Biochemist: A methionine near the end of the target chain lies where a helix and a strand of the binder meet. The target is a NUDIX hydrolase from the Bacteria candidate phyla, possibly just one domain, with the sequence: MTSPYTVGAFGIVLNEKKQVLLVLRNDIPFRNLPGGQLEDKESPRDAVIREVKEETGLQVKIDRLVGVYAKNDKNDVVFLFTCSVISGELTLNAEAKDFCWSDFDTLPSNLKQTHRVRLQDFFYASNDQLIMRVQDSSLTK

The starting design is a 79-residue minibinder: MSEEELEELLANFKDDPKAKEKYEETKKELKKENPNVSEAEIFIVWLAKVAIEILREYGMDDFVVVAYDEDGKPSFFRN

Computed backbone of the complex, before any changes:
Amino acid sequence: MTSPYTVGAFGIVLNEKKQVLLVLRNDIPFRNLPGGQLEDKESPRDAVIREVKEETGLQVKIDRLVGVYAKNDKNDVVFLFTCSVISGELTLNAEAKDFCWSDFDTLPSNLKQTHRVRLQDFFYASNDQLIMRVQDSSLTK
Amino acid sequence: MSEEELEELLANFKDDPKAKEKYEETKKELKKENPNVSEAEIFIVWLAKVAIEILREYGMDDFVVVAYDEDGKPSFFRN
Repeated sequence: MTSPYTVGAFGIVLNEKKQVLLVLRNDIPFRNLPGGQLEDKESPRDAVIREVKEETGLQVKIDRLVGVYAKNDKNDVVFLFTCSVISGELTLNAEAKDFCWSDFDTLPSNLKQTHRVRLQDFFYASNDQLIMRVQDSSLTK
Repeated sequence: MSEEELEELLANFKDDPKAKEKYEETKKELKKENPNVSEAEIFIVWLAKVAIEILREYGMDDFVVVAYDEDGKPSFFRN
């Protein structure tokens, strides 16, 4: 059976102050976590590392898997990781018009709602919990 | 199995014939309890069961998988 799901991977990129990197995209009026769809034969970890580098200019390492998210209405599966910055500098590009480092208690109001829930999962879960969640459509809320 | 192997397995879950059979079993179980159960909930419960089985092989016996259905209701799975 061929897989009916598309697979994506996103990173909670943390700086030394434990602030999370959020990206304001050129194609939608929301901030989101850096990430995207896996390429052919690409692991979820490698996809996050690649996407973060492409979207932000930062080189990161994967710290741990936080959770796996399925979207009820889109046949999507998303892997969520925490990441630490190794090197690089935030660089504006064709996909990202702005970046911010956000504290968890003051997440911006234009953060995409599905990503807000994922960050809340990370913030409130203990490190020995693996989160699995079904999410509804995210673009309007 | 490494954490990377777990992630890859979960990403390719329906390409594995054994995983497909286990998915259909989970579907039957859940529909028995609730005929109106959604496909997304079936998928998440199945994914949680697969994750527990794999993580057990790593000797990770002090963790909990928390699965949230589309209504936000949690289910807890222990190693």

How do they fit together?

Structural biologist: None of these binders has been made or assayed, so structures and binding effects alike are predictions. The methionine is the target's Met132. Binder residues 64 to 68 form a strand that pairs with the target's backbone from Asp128 to Val134. Binder helix 3 covers the target's Met132, Ala70 and Tyr5, while helix 1 lies on its Phe79 and forms salt bridges with its Arg45. Each trial is compared with the baseline, the best design so far.

Biochemist: What do Phe13Leu and Asp62Gly do to the binder?

Structural biologist: They are predicted to stabilize the complex greatly, and become the baseline. In helix 1, Phe13 rested on the target's Tyr5, which the smaller leucine only grazes. Loop position 62 hardly reaches the target's Asp128 either way, though glycine removes a negative charge near it. That may ease repulsion, but neither substitution is tested alone.

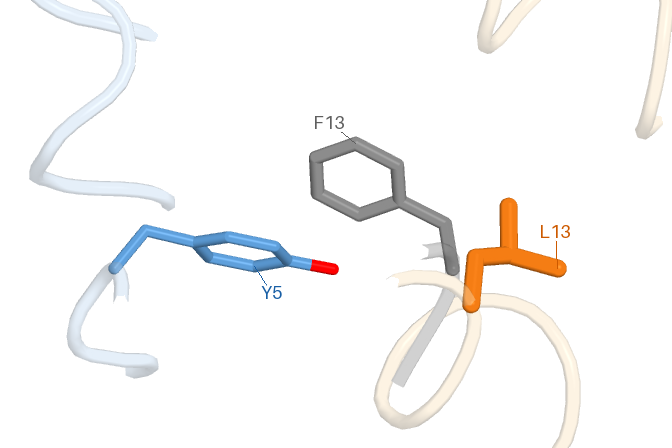
Phe13Leu near the target's Tyr5, with the old side chain gray, the new one orange and target residues blue. Each close-up shows one of several predicted models, with close polar atoms joined by dashes; the text goes by what most predictions agree on, which may be fewer bonds.

Biochemist: What about Leu13Tyr, Val64Ser and Val65Ile?

Structural biologist: This trial is predicted to destabilize the complex severely. Binder Val64 made backbone hydrogen bonds with the target's Asp128 and Leu130, and Val65 lay against its Leu130 and Met132. The variant cannot be placed reliably, so there are no new contacts to compare.

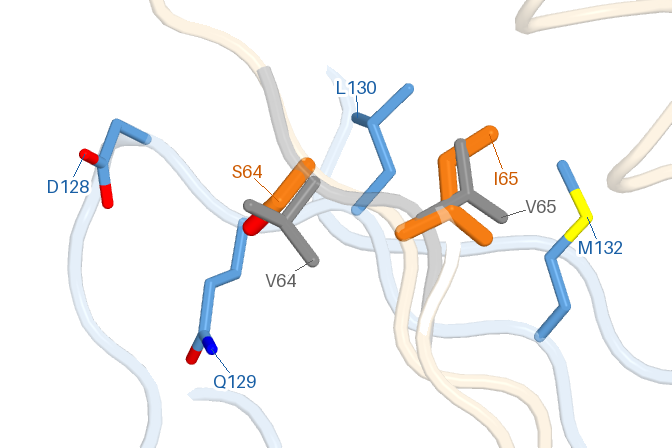
Val64Ser and Val65Ile beside the target's Asp128, Gln129, Leu130 and Met132.

Biochemist: And Phe43His with Ile44Leu, in helix 3?

Structural biologist: A large destabilization is predicted. Binder Phe43 contacted the target's Tyr5, Ala70 and Val77, and Ile44 covered Met132 through Val134. Changing both neighbours may disturb that largely hydrophobic patch, but the new binding position is too uncertain to tell.

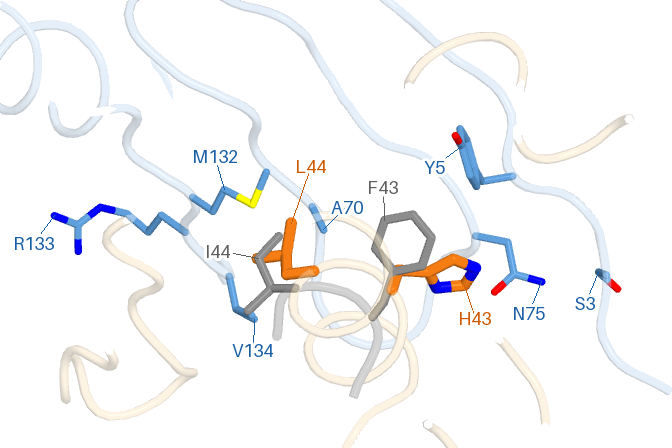
Phe43His and Ile44Leu among target residues including Tyr5, Ala70 and Met132.

Biochemist: Suppose Phe43His and Ile44Leu come with Lys14Pro and Glu41Phe.

Structural biologist: Together they are predicted to destabilize the complex strongly. Binder Phe41 settles on the target's Val134 and Leu44 adds Ala70, but His43 loses the ring's packing, only brushing Tyr5 and Asn75. Binder Pro14 touches Tyr5 as lysine did, although proline lacks a backbone hydrogen-bond donor and may strain helix 1.

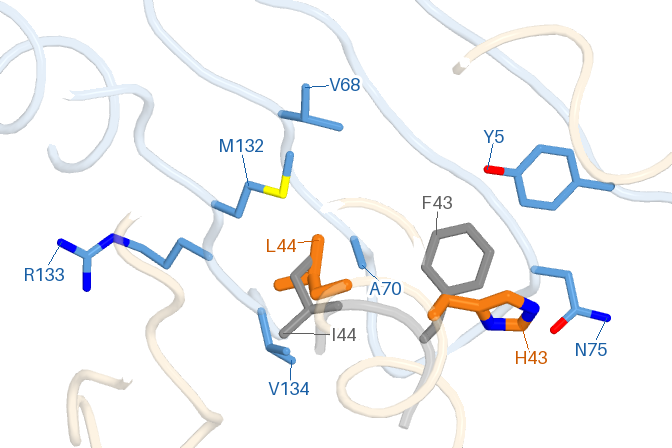
Phe43His and Ile44Leu with target residues including Tyr5, Val68, Ala70 and Asn75.

Biochemist: How does Phe43His fare with Val65Ile and Ala67Val?

Structural biologist: That combination is predicted to stabilize the complex substantially, so it is the new baseline. Binder His43 keeps the target's Tyr5 but gives up Ala70 and Val77, while Ile44 gains the target's Val68. Binder Ile65 retains Leu130 and Met132, and Val67, like the alanine, only skims Met132. Larger beta-branched side chains may firm up the binder's strand, though the credit belongs to the group.

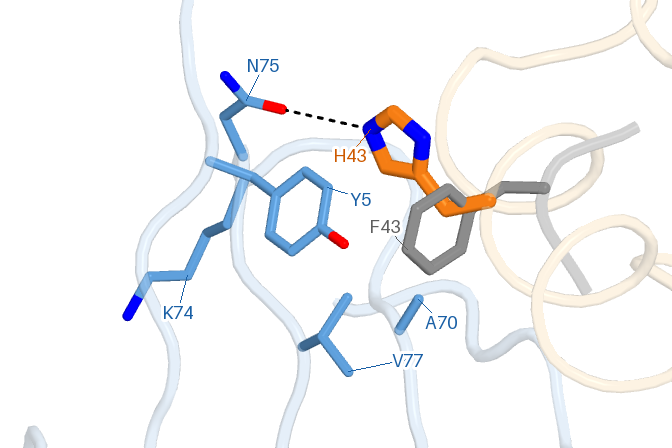
Phe43His near the target's Tyr5, Ala70, Asn75 and Val77.

Biochemist: What happens with Lys27Met and Glu41Asp?

Structural biologist: They are predicted to destabilize the complex badly. Binder Lys27, in helix 2, had no lasting target contact, while Glu41 leaned on the target's Val134. Aspartate is shorter and less comfortable in a helix, which could matter, but no dependable arrangement emerges to check.

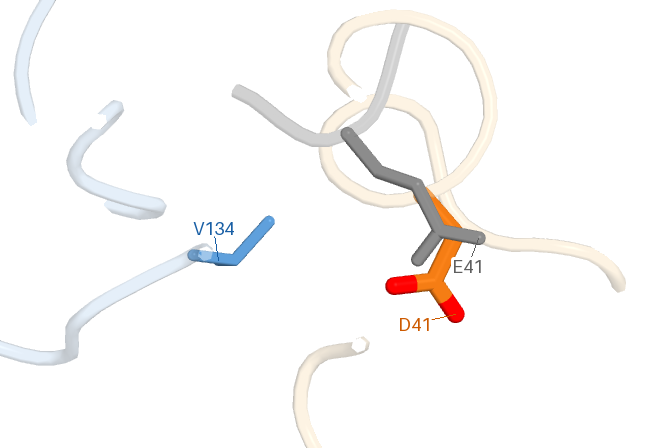
Glu41Asp beside the target's Val134.

Biochemist: And Met60Gln with Val64Ser?

Structural biologist: The prediction is a marked destabilization. Binder loop position 60 stays off the target, and Ser64 keeps valine's backbone bonds to the target's Asp128 and Leu130. The contacts leave this result unexplained.

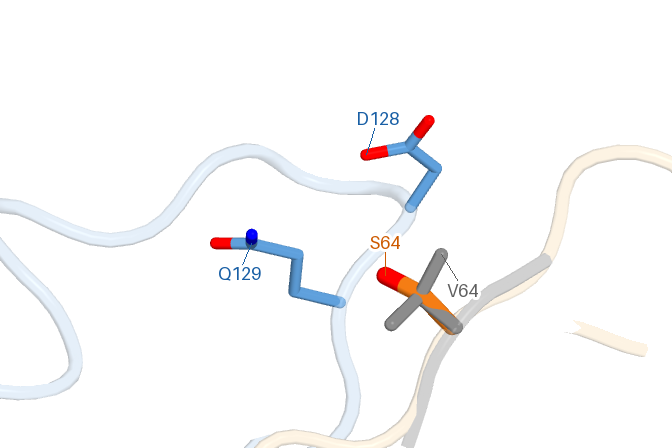
Val64Ser beside the target's Asp128 and Gln129.

Biochemist: Take Glu3Asp, Lys14Gln, Ile44Leu and Val64Ser together.

Structural biologist: These are predicted to stabilize the complex, and all four enter the baseline. Binder Gln14 hydrogen-bonds to the backbone of the target's Tyr5, where lysine only packed. Binder Ser64 trades its backbone bond to Asp128 for a hydrogen bond to the target's Gln129. Leu44 keeps most of isoleucine's contacts, while the shorter Asp3 loses the salt bridge to the target's Arg45. The new polar contacts may outweigh that loss. Leu44 and Ser64 both appeared in losing trials, so their value seems to depend on their company.

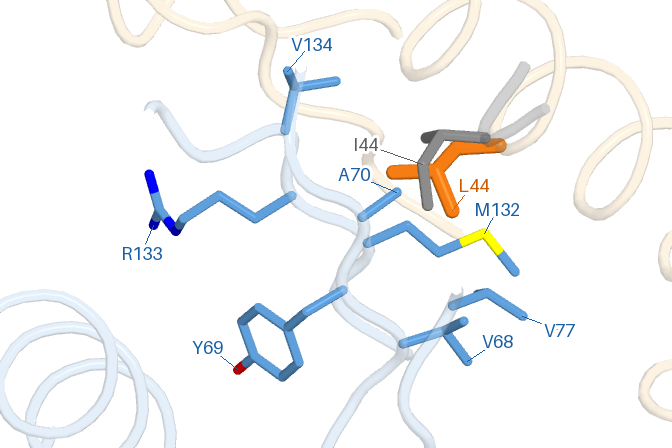
Ile44Leu among target residues including Val68, Ala70, Met132 and Val134.

Biochemist: What of Leu13Tyr, Val37Ala and Leu55Met?

Structural biologist: The trio is predicted to destabilize the complex considerably. None of these binder positions held a steady target contact, and afterwards only Tyr13 even grazes the target, at Val77. Binder Leu44 loses the target's Val68. Altered packing within the binder is a possible cause.

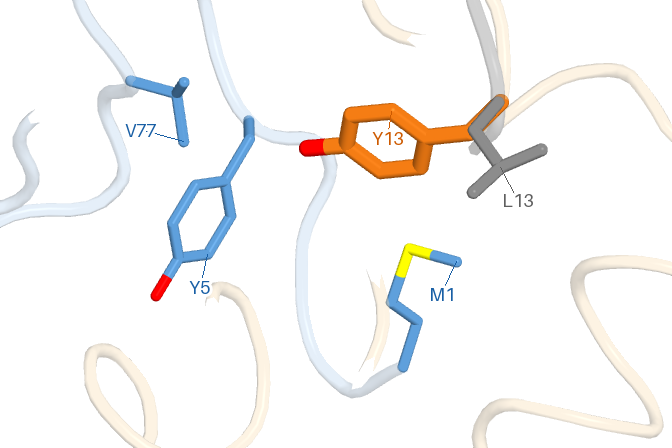
Leu13Tyr with the target's Met1, Tyr5 and Val77.

Biochemist: How about Asp3Val, Gln14Lys, Ala40Leu and Tyr68Phe?

Structural biologist: A severe destabilization is predicted, with no trustworthy placement of the binder. Its Ala40 sat against the target's Ala70 and Val134, where leucine may be too bulky, and Gln14 supplied the bond to Tyr5. Binder Tyr68, which lay on the target's Ile131 and Arg133, loses its hydroxyl, and position 3 loses its charge near Arg45. These effects cannot be separated.

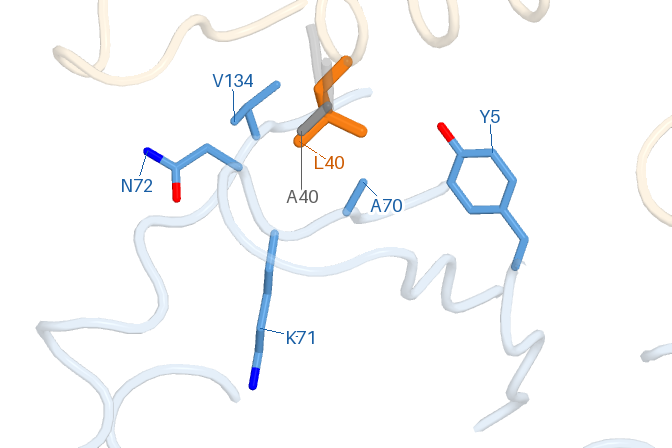
Ala40Leu near target residues including Ala70, Asn72 and Val134.

Biochemist: And Leu13Tyr paired with Asn79Ala?

Structural biologist: This pair is predicted to destabilize the complex sharply. Neither binder position engages the target before or after, and the small shifts elsewhere offer no clear explanation. Tyr13 has now appeared in three losing combinations, suggesting that a large ring fits poorly there.

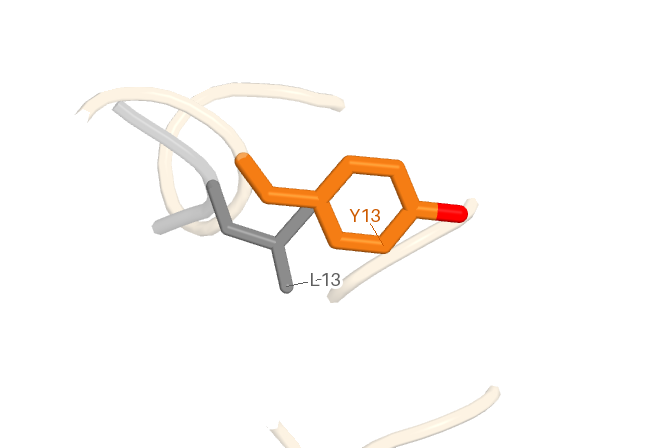
Leu13Tyr, with no target residue close enough to draw.

Biochemist: What follows from Val45Ala, Leu55Met and Met60Gln?

Structural biologist: They are predicted to destabilize the complex heavily. All three binder positions were clear of the target, and Ala45 remains so, but the binder shifts. Its Met55 now meets the target's Leu65 and Leu130, and Gln60 reaches Arg64 and bonds to the Leu65 backbone. Meanwhile binder Glu7 loses its salt bridge to the target's Arg45. The new contacts apparently fail to repay what the shift costs.

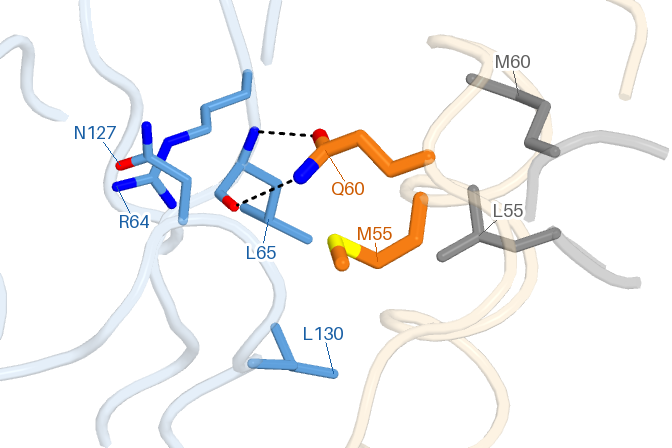
Met60Gln and Leu55Met near the target's Arg64, Leu65 and Leu130, with the old binder laid onto the new pose.

Biochemist: Consider Glu4Lys, Gln14Lys, His43Phe and Ile65Val.

Structural biologist: The set is predicted to destabilize the complex greatly. Binder Phe43 adds the target's Val77 and Val65 keeps isoleucine's partners, but Lys4 leaves the target's Arg45 and Lys14 leaves Tyr5. The salt bridge to Arg45 passes from binder Glu7 to Asp3, and Glu7 also loses the target's Leu65 and Phe81. A loosened helix 1 is a plausible reason, perhaps partly because lysine and arginine repel.

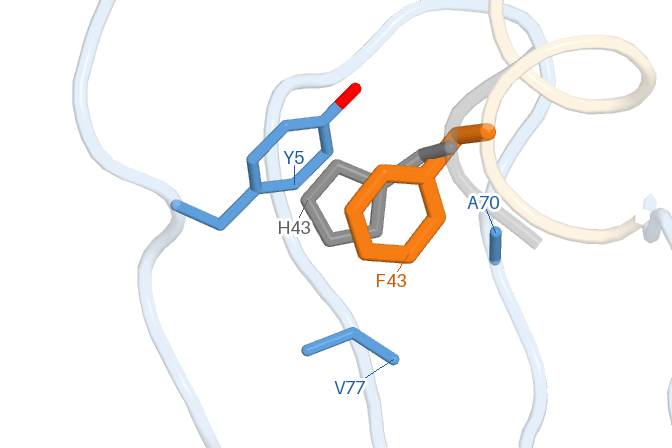
His43Phe near the target's Tyr5, Ala70 and Val77.

Biochemist: What about Ala40Gln, Leu44Tyr and Glu70Gln?

Structural biologist: A major destabilization is predicted, and the binder's position becomes uncertain. Its Ala40 and Leu44 both nestled against the target's Ala70 and Val134, with Leu44 also on Met132, whereas loop residue Glu70 was peripheral. Two larger, more polar side chains probably crowd this nonpolar surface.

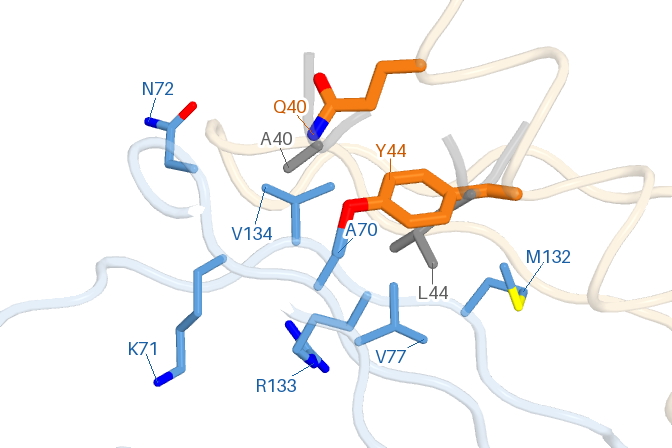
Leu44Tyr and Ala40Gln among target residues including Ala70, Met132 and Val134.

Biochemist: And Glu8Gln, Glu41Arg and Ile65Leu?

Structural biologist: These are predicted to destabilize the complex profoundly, leaving no credible docked structure. Binder Glu8 touched the target's Ser43, Glu41 skimmed Val134, and Ile65 covered Leu130 and Met132. Leucine favors strands less than isoleucine does, but the charge changes could equally be responsible.

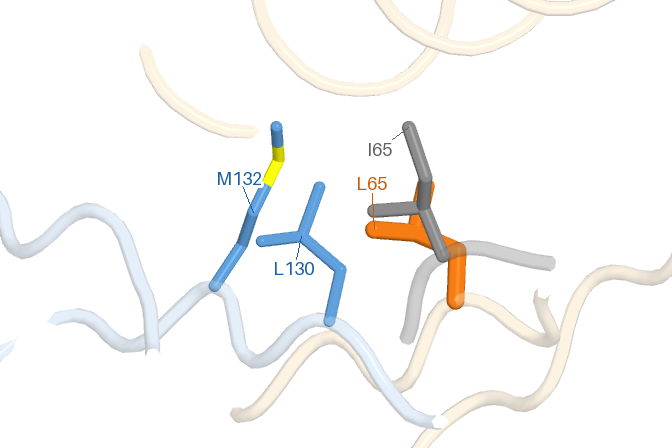
Ile65Leu beside the target's Leu130 and Met132.

Biochemist: What do Asp3Ser, Ser64Asn and Glu70Ala do?

Structural biologist: They are predicted to leave the stability of the complex essentially unchanged, so the baseline stands. Binder positions 3 and 70 remain at the fringe of the interface. Asn64 rests on the target's Gln129 instead of hydrogen-bonding to it, and keeps the backbone bond to Leu130. That side-chain bond therefore seems dispensable here.

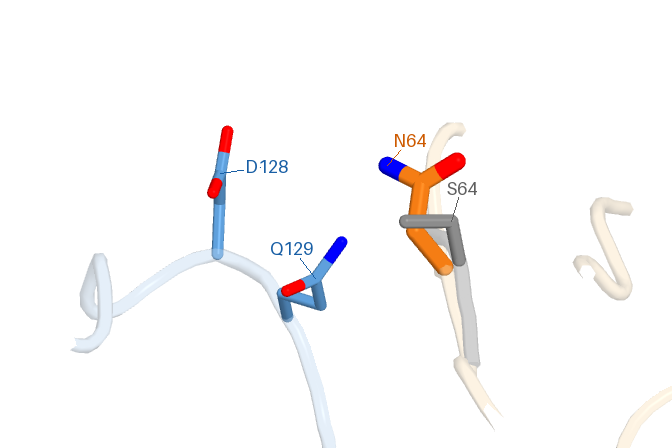
Ser64Asn beside the target's Asp128 and Gln129.

Biochemist: Which design comes out best overall?

Structural biologist: The one carrying Glu3Asp, Phe13Leu, Lys14Gln, Phe43His, Ile44Leu, Asp62Gly, Val64Ser, Val65Ile and Ala67Val. It is predicted to form a far more stable complex than the starting design, with a confidently modelled interface. Its sequence is: MSDEELEELLANLQDDPKAKEKYEETKKELKKENPNVSEAEIHLVWLAKVAIEILREYGMDGFSIVVYDEDGKPSFFRN

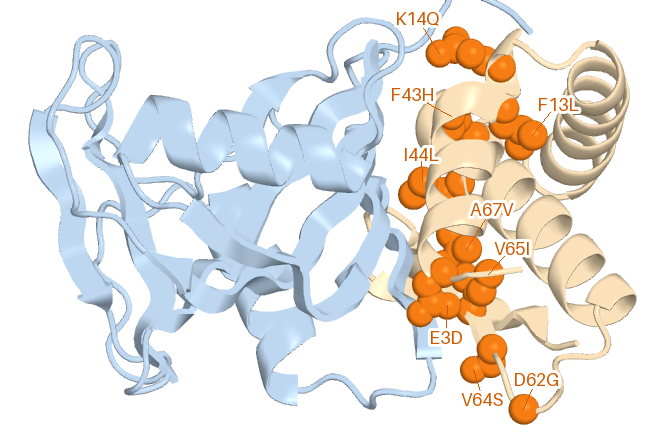
The whole final complex, target pale blue and binder pale orange, with side chains that differ from the start as orange spheres.

Biochemist: So what does this target want from a binder?

Structural biologist: The predictions favor a strand at binder positions 64 to 68, paired with the target's backbone from Leu130 to Val134. Beta-branched residues at 65 and 67 lie against Met132, and Tyr68 against Ile131 and Arg133. Helix 3 does best with a small residue at 40 and aliphatic ones at 44 and 47, covering the target's Ala70, Met132 and Val134. Binder Gln14 and His43 meet the target's Tyr5, Leu10 and Ala11 cover its Phe79, and an acidic Glu7 pairs with its Arg45. Binder positions 3 and 70 look tolerant, and 64 accepts serine or asparagine in the final setting.

The predictions disfavor combinations that put tyrosine at binder position 13, bulk at 40 and 44, or lysine near the target's Arg45. They also warn against treating binder Leu55 and Met60 as free to change merely because they miss the target. Since substitutions always came in groups, each of these preferences is an inference.